The target was the ribonuclease P protein component from Micrococcaceae.

Target sequence: MLPQHQRIRTAAQFSDTQRSGSRFGNRNVVVSANIRTDAAEAPRAGFIVSKAVGNAVTRNRVKRRLRAIVTEVFDRDLGVDLSDGSIDLVVRALPASAHLDFDDLRESTTHAVHGALRKFMRRGQ

Starting nanobody, numbered sequentially along the chain: QLQLVESGGGLVQAGGSMRLSCAASRNIIDFVMGWHRQAPGKQRELVAKIVGGRTYYADSVKGRFTISRDNTKNTVYLQMNSLKVEDTAVYYCAAADIPTGKSYWGQGTQVTVSS

Computed backbone of the complex, before any changes:
Amino acid sequence: MLPQHQRIRTAAQFSDTQRSGSRFGNRNVVVSANIRTDAAEAPRAGFIVSKAVGNAVTRNRVKRRLRAIVTEVFDRDLGVDLSDGSIDLVVRALPASAHLDFDDLRESTTHAVHGALRKFMRRGQ
Amino acid sequence: QLQLVESGGGLVQAGGSMRLSCAASRNIIDFVMGWHRQAPGKQRELVAKIVGGRTYYADSVKGRFTISRDNTKNTVYLQMNSLKVEDTAVYYCAAADIPTGKSYWGQGTQVTVSS
Repeated sequence: MLPQHQRIRTAAQFSDTQRSGSRFGNRNVVVSANIRTDAAEAPRAGFIVSKAVGNAVTRNRVKRRLRAIVTEVFDRDLGVDLSDGSIDLVVRALPASAHLDFDDLRESTTHAVHGALRKFMRRGQ
Repeated sequence: QLQLVESGGGLVQAGGSMRLSCAASRNIIDFVMGWHRQAPGKQRELVAKIVGGRTYYADSVKGRFTISRDNTKNTVYLQMNSLKVEDTAVYYCAAADIPTGKSYWGQGTQVTVSS
């Protein structure tokens, strides 16, 4: 579970990440990633799970699974120590994400996170 | 893996300029590239880094140093102007792969600023 200081919670934070970041998606999720170089902070993530994904029970389940996956990704080495950058992720669930088992959702989400980060690194070069 | 080799260091008078180069053994487009320095008796400190075309500088060098990269040559540069005796240090090139967190370091080049 993501600690509070690693959660994107305000509309401004979501908008900043989506506007300033790079977007990468697949059938199941779309990730926006931004790397801020002005502070050495822990990475942060926010989640968007709209009514198109399902009913409230389904949406809450998808959100919990995406949080668990991103916690794993943050723990496993996003290069936070080495980059001295603050990574902000916004993960949007697409309707298909509700029908995956956890391992497939992890693979799909990790793929999108890495794609968004690589796209960000190549932007402006 | 990734090998980094610094060059361009040496002796320079205060107020002078010097350009450091860091040659990478392969493509660096997906890496955060940076320069760190270690003065005698001090801990290594970040001097400058470049992340996806954006740059960051330590306050002590802001306005005097410029980091740049040439991805076609797999090379990173540090242009150092208005050098001070306090800039005397071993300068290290560093690379970090964001998704994996792996870091790579050069062996360093000495910069000595004399008054």

All structures and effects on binding described here were computed, not measured.

## Variant 1: Y56N

The replacement Y56N, in the binder's CDR2, improved predicted binding. Tyrosine had rested against target T37; asparagine kept that contact and added a hydrogen bond to the T37 backbone, a plausible source of the gain. Binder R54 also came close to the like-charged target R123. This variant became the template, the design on which further replacements were made.

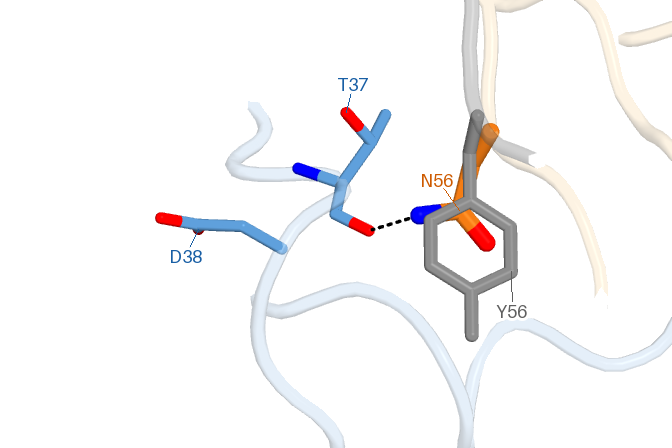
Y56N beside target T37 and D38, with the old side chain gray, the new one orange and target residues blue. Only one of the repeated predictions is pictured each time, with dashes for its possible hydrogen bonds; the text follows the consensus of the predictions, so the two can differ.

## Variant 2: A96S

With A96S in CDR3, the variant scored below the template. Alanine had only grazed target V80, whereas serine lay against target L82. A hydroxyl is costly to strip of water, and these nonpolar neighbours may have offered little in return.

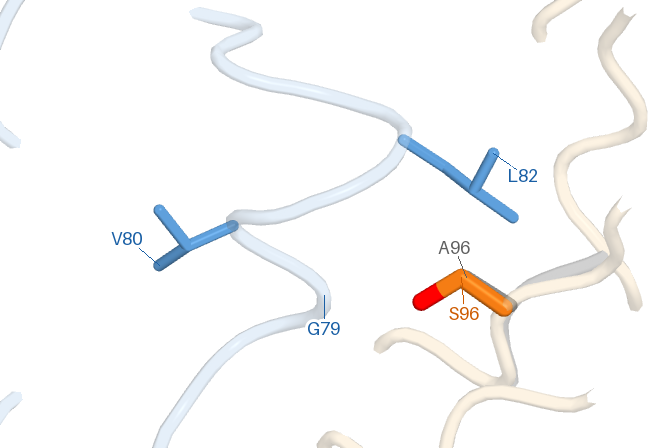
A96S with target G79, V80 and L82.

## Variant 3: F31R and S103D

Pairing F31R in CDR1 with S103D in CDR3 greatly reduced predicted binding. Binder F31 had brushed target M121, and binder S103 had sat against target G79 and V80. The variant could not be placed reliably. Either new charge may have been unwelcome beside these uncharged residues.

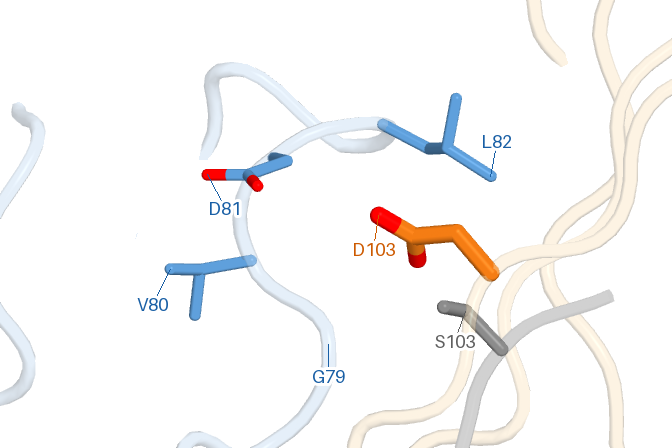
S103D with target G79, V80, D81 and L82.

## Variant 4: A95Y

The CDR3 replacement A95Y came out behind in the prediction. Alanine had made no consistent contact with the target, and the variant's binding geometry was uncertain, so the contacts did not explain the loss.

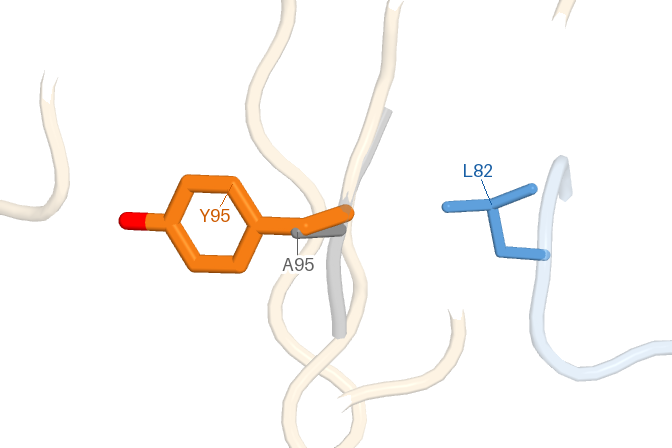
A95Y with target L82.

## Variant 5: R54S

Predicted binding was essentially unchanged by R54S in CDR2. Arginine had hydrogen-bonded to target N34 and the I35 backbone and leaned on F120, while serine only skimmed target T37. Relief from repulsion by target R123 may have offset the lost contacts. The template kept R54.

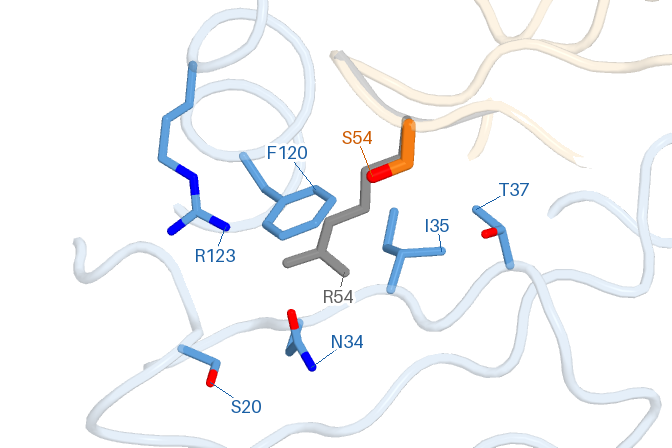
R54S with target S20, N34, I35, T37, F120 and R123.

## Variant 6: I29Q and G101W

Predicted affinity was much lower with I29Q in CDR1 and G101W in CDR3. Binder I29 had lain against target R122, its backbone hydrogen-bonded to target Q125, while binder G101 had lightly touched target D77, L78 and G79. No dependable arrangement emerged for the variant. Lost nonpolar contact or crowding by tryptophan could each have been responsible.

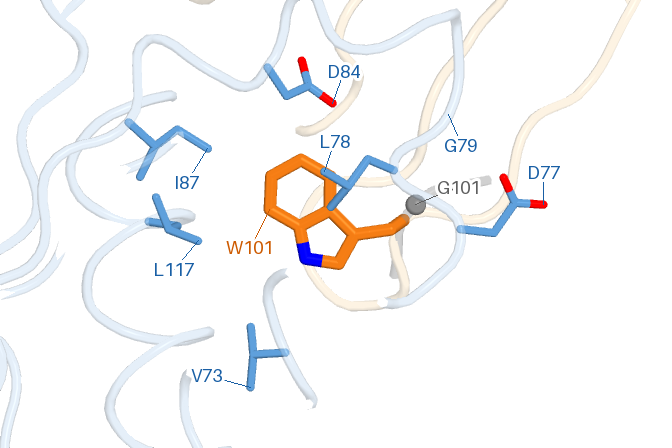
G101W with target residues including D77, L78 and G79.

## Variant 7: D30W

D30W, in CDR1, scored far below the template. Aspartate had formed a salt bridge with target R122, which a bulky, neutral tryptophan cannot reproduce. The variant's placement was unresolved, but the result suggested that this position favored a negative charge.

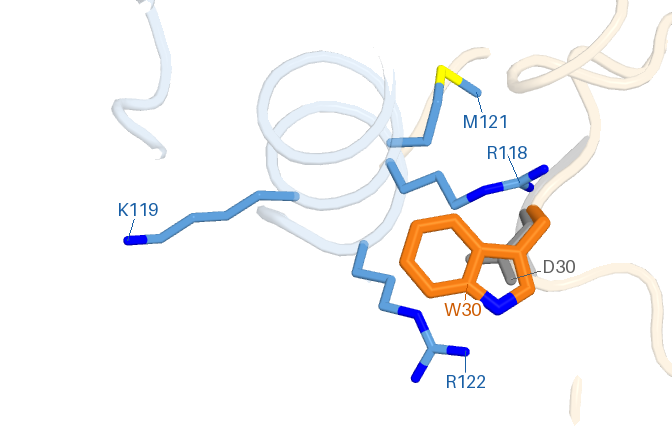
D30W laid onto the template's pose, with target R118, K119, M121 and R122.

## Variant 8: A96T and S103Y

A variant with both A96T and S103Y in CDR3 was inferior by the score. The small original residues had lain by target V80, with the serine also meeting target G79. Larger side chains may have fitted poorly there, although the modelled complex was too uncertain to show this.

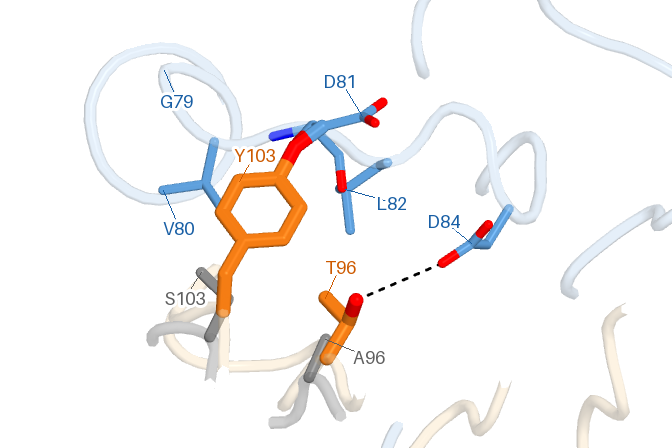
A96T and S103Y with target G79, V80, D81, L82 and D84.

## Variant 9: I98Y and Y104L

Together, the CDR3 replacements I98Y and Y104L sharply reduced predicted binding. Binder I98 had nestled among the hydrophobic target residues I35, I87 and L117, whereas binder Y104 had no regular partner on the target. That made the larger, more polar tyrosine at 98 the likelier cause, but it was not tested alone and the variant found no convincing fit.

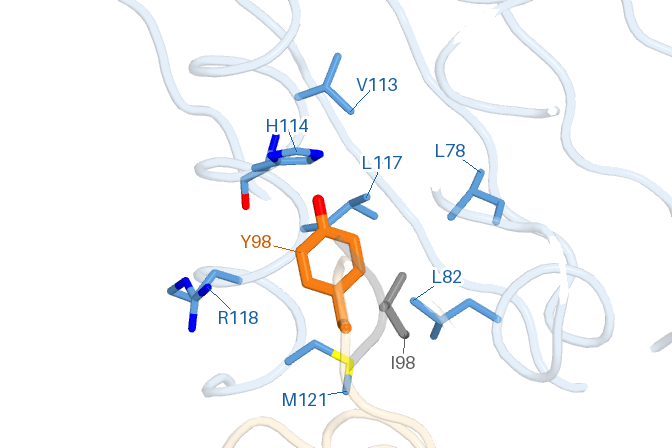
I98Y with target residues including L78, L82, L117 and M121.

## Variant 10: F31S

Predicted affinity was lower after F31S in CDR1. Both side chains only grazed target M121, so the effect was probably indirect. Binder D97 lost a salt bridge to target R118, and binder P99 lost contact with target H114 and L117. New interactions, a salt bridge from binder D30 to target R118 and contact between binder I98 and target M121, apparently did not compensate.

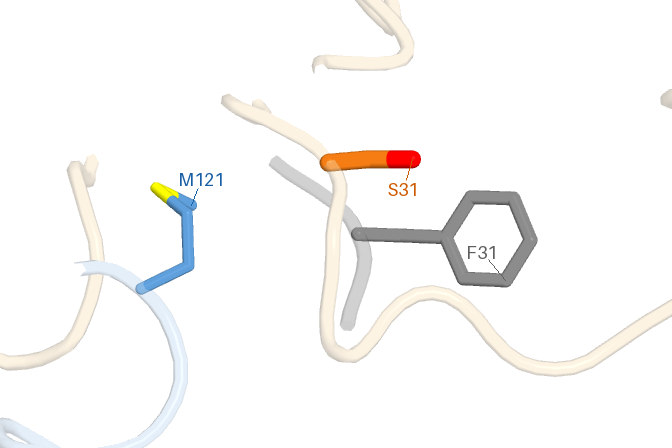
F31S with target M121.

## Variant 11: D30E and P99L

The combination of D30E in CDR1 and P99L in CDR3 came out ahead in the prediction. Where aspartate had paired with target R122, the longer glutamate formed salt bridges with both R118 and R122. Leucine retained proline's contacts with target H114, L117 and R118, while its backbone hydrogen bond went to target R76 instead of H114.

Elsewhere, binder I98 gained contact with target M121, and binder R54 hydrogen-bonded to the target S20 backbone. Binder I29 and R69 lost their hydrogen bonds to target Q125, and binder V32 parted from target M121. Better charge pairing and hydrophobic fit may have outweighed those losses, though neither replacement could be credited alone. Both entered the template.

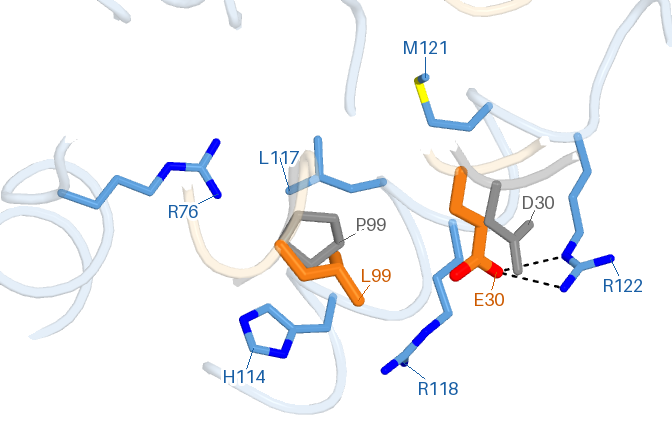
D30E and P99L with target R76, H114, L117, R118, M121 and R122.

## Variant 12: N56Y

Restoring the CDR2 tyrosine through N56Y left predicted binding about the same. The hydrogen bond to the target T37 backbone disappeared, but the ring spread across T37, D38 and A39. In this setting the broader contact may have made up for the bond. The template retained N56.

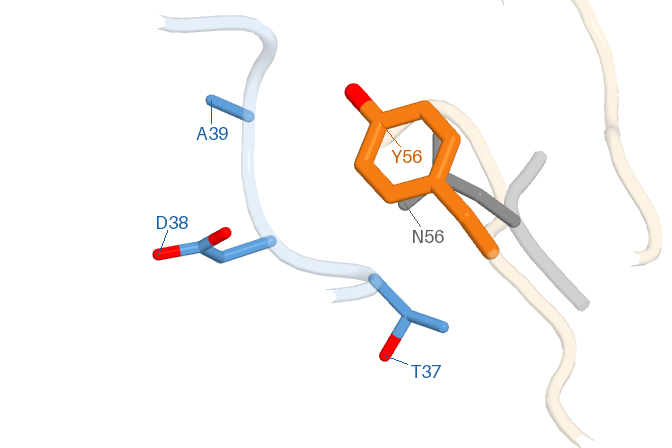
N56Y with target T37, D38 and A39.

## Variant 13: G52L

The variant carrying G52L in CDR2 fell far behind in the prediction. Glycine had been just within reach of target F120, M121, R123 and Q125, and with leucine no trustworthy complex was obtained. There may have been no room for the side chain, or the loop may have needed glycine's backbone freedom.

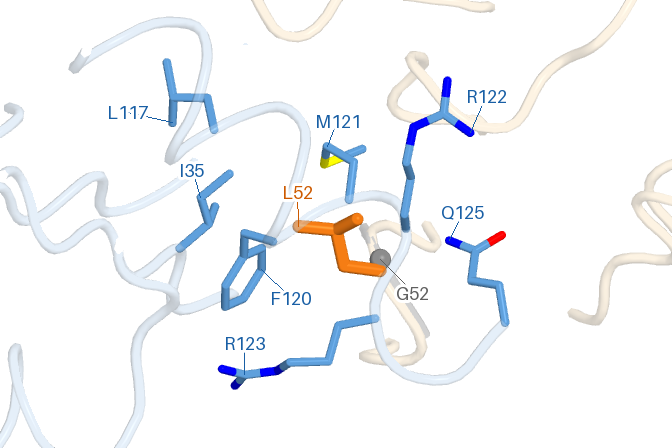
G52L laid onto the template's pose, with target residues including F120, M121, R123 and Q125.

## Variant 14: V32S and N56Y

V32S in CDR1, combined with N56Y in CDR2, scored about level with the template. Valine had rested on target L82, while serine made only glancing contact with L82 and M121. Tyrosine again met target T37 without the hydrogen bond. Neither lost interaction appeared essential, and neither replacement was kept.

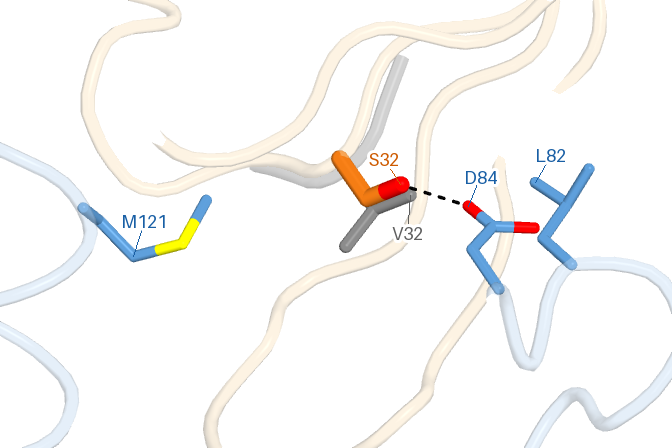
V32S with target L82, D84 and M121.

## Variant 15: D97Y and I98Q

The neighbouring CDR3 replacements D97Y and I98Q gave much lower predicted affinity. Position 97 went from no lasting contact to a light touch on target R118. Binder I98 had met target I35 and M121, with a backbone hydrogen bond to target R76; glutamine kept M121 and reached L82 but lost the others. Binder L99 also lost its bond to target R76, and binder V32 and H36 left target L82. A polar amide in a hydrophobic site was the likely problem.

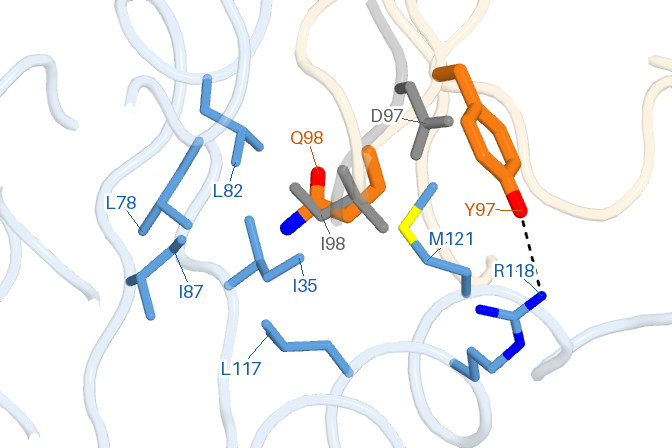
D97Y and I98Q with target residues including I35, L82, R118 and M121.

## Variant 16: F31Y and D97Y

With F31Y in CDR1 and D97Y in CDR3, the variant was superior by the score and became the template. Binder Y31 brushed target M121 as phenylalanine had, and binder Y97 just reached target R118, where aspartate had held no steady contact. These faint contacts did not explain the gain or show which replacement supplied it. The tolerance of D97Y here did point to I98Q as the cause of the preceding loss.

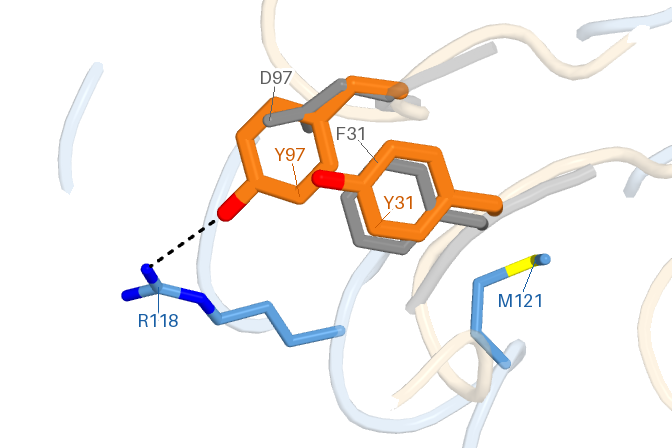
F31Y and D97Y with target R118 and M121.

## The final design

The best design carried D30E, F31Y, Y56N, D97Y and P99L. It scored far above the starting nanobody, and its interface was predicted with confidence.

Final sequence: QLQLVESGGGLVQAGGSMRLSCAASRNIIEYVMGWHRQAPGKQRELVAKIVGGRTNYADSVKGRFTISRDNTKNTVYLQMNSLKVEDTAVYYCAAAYILTGKSYWGQGTQVTVSS

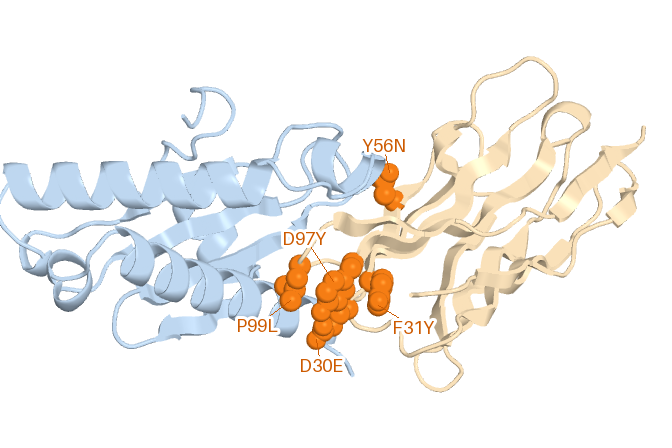
The final complex, with the target pale blue, the binder pale orange and side chains that differ from the start as orange spheres.

## What the predictions favored

The predictions favored an acidic side chain at binder position 30, facing target R118 and R122, and aliphatic ones in CDR3: isoleucine at 98 against target I35, L117 and M121, and leucine at 99 against target H114, L117 and R118. The CDR3 backbone added hydrogen bonds to target R76, D77 and G79. Binder I29 and V51 supplied further packing, though neither was tested alone.

An aromatic ring seemed preferable at binder position 31, and tyrosine was accepted at 97. Positions 32, 54 and 56 were more forgiving. The predictions argued against bulk at binder G52 and A95, a hydroxyl at 96 and tryptophan in place of the acid at 30. Less certainly, because the evidence came from paired replacements, they also favored keeping positions 101 and 103 small and avoiding polar side chains at 98.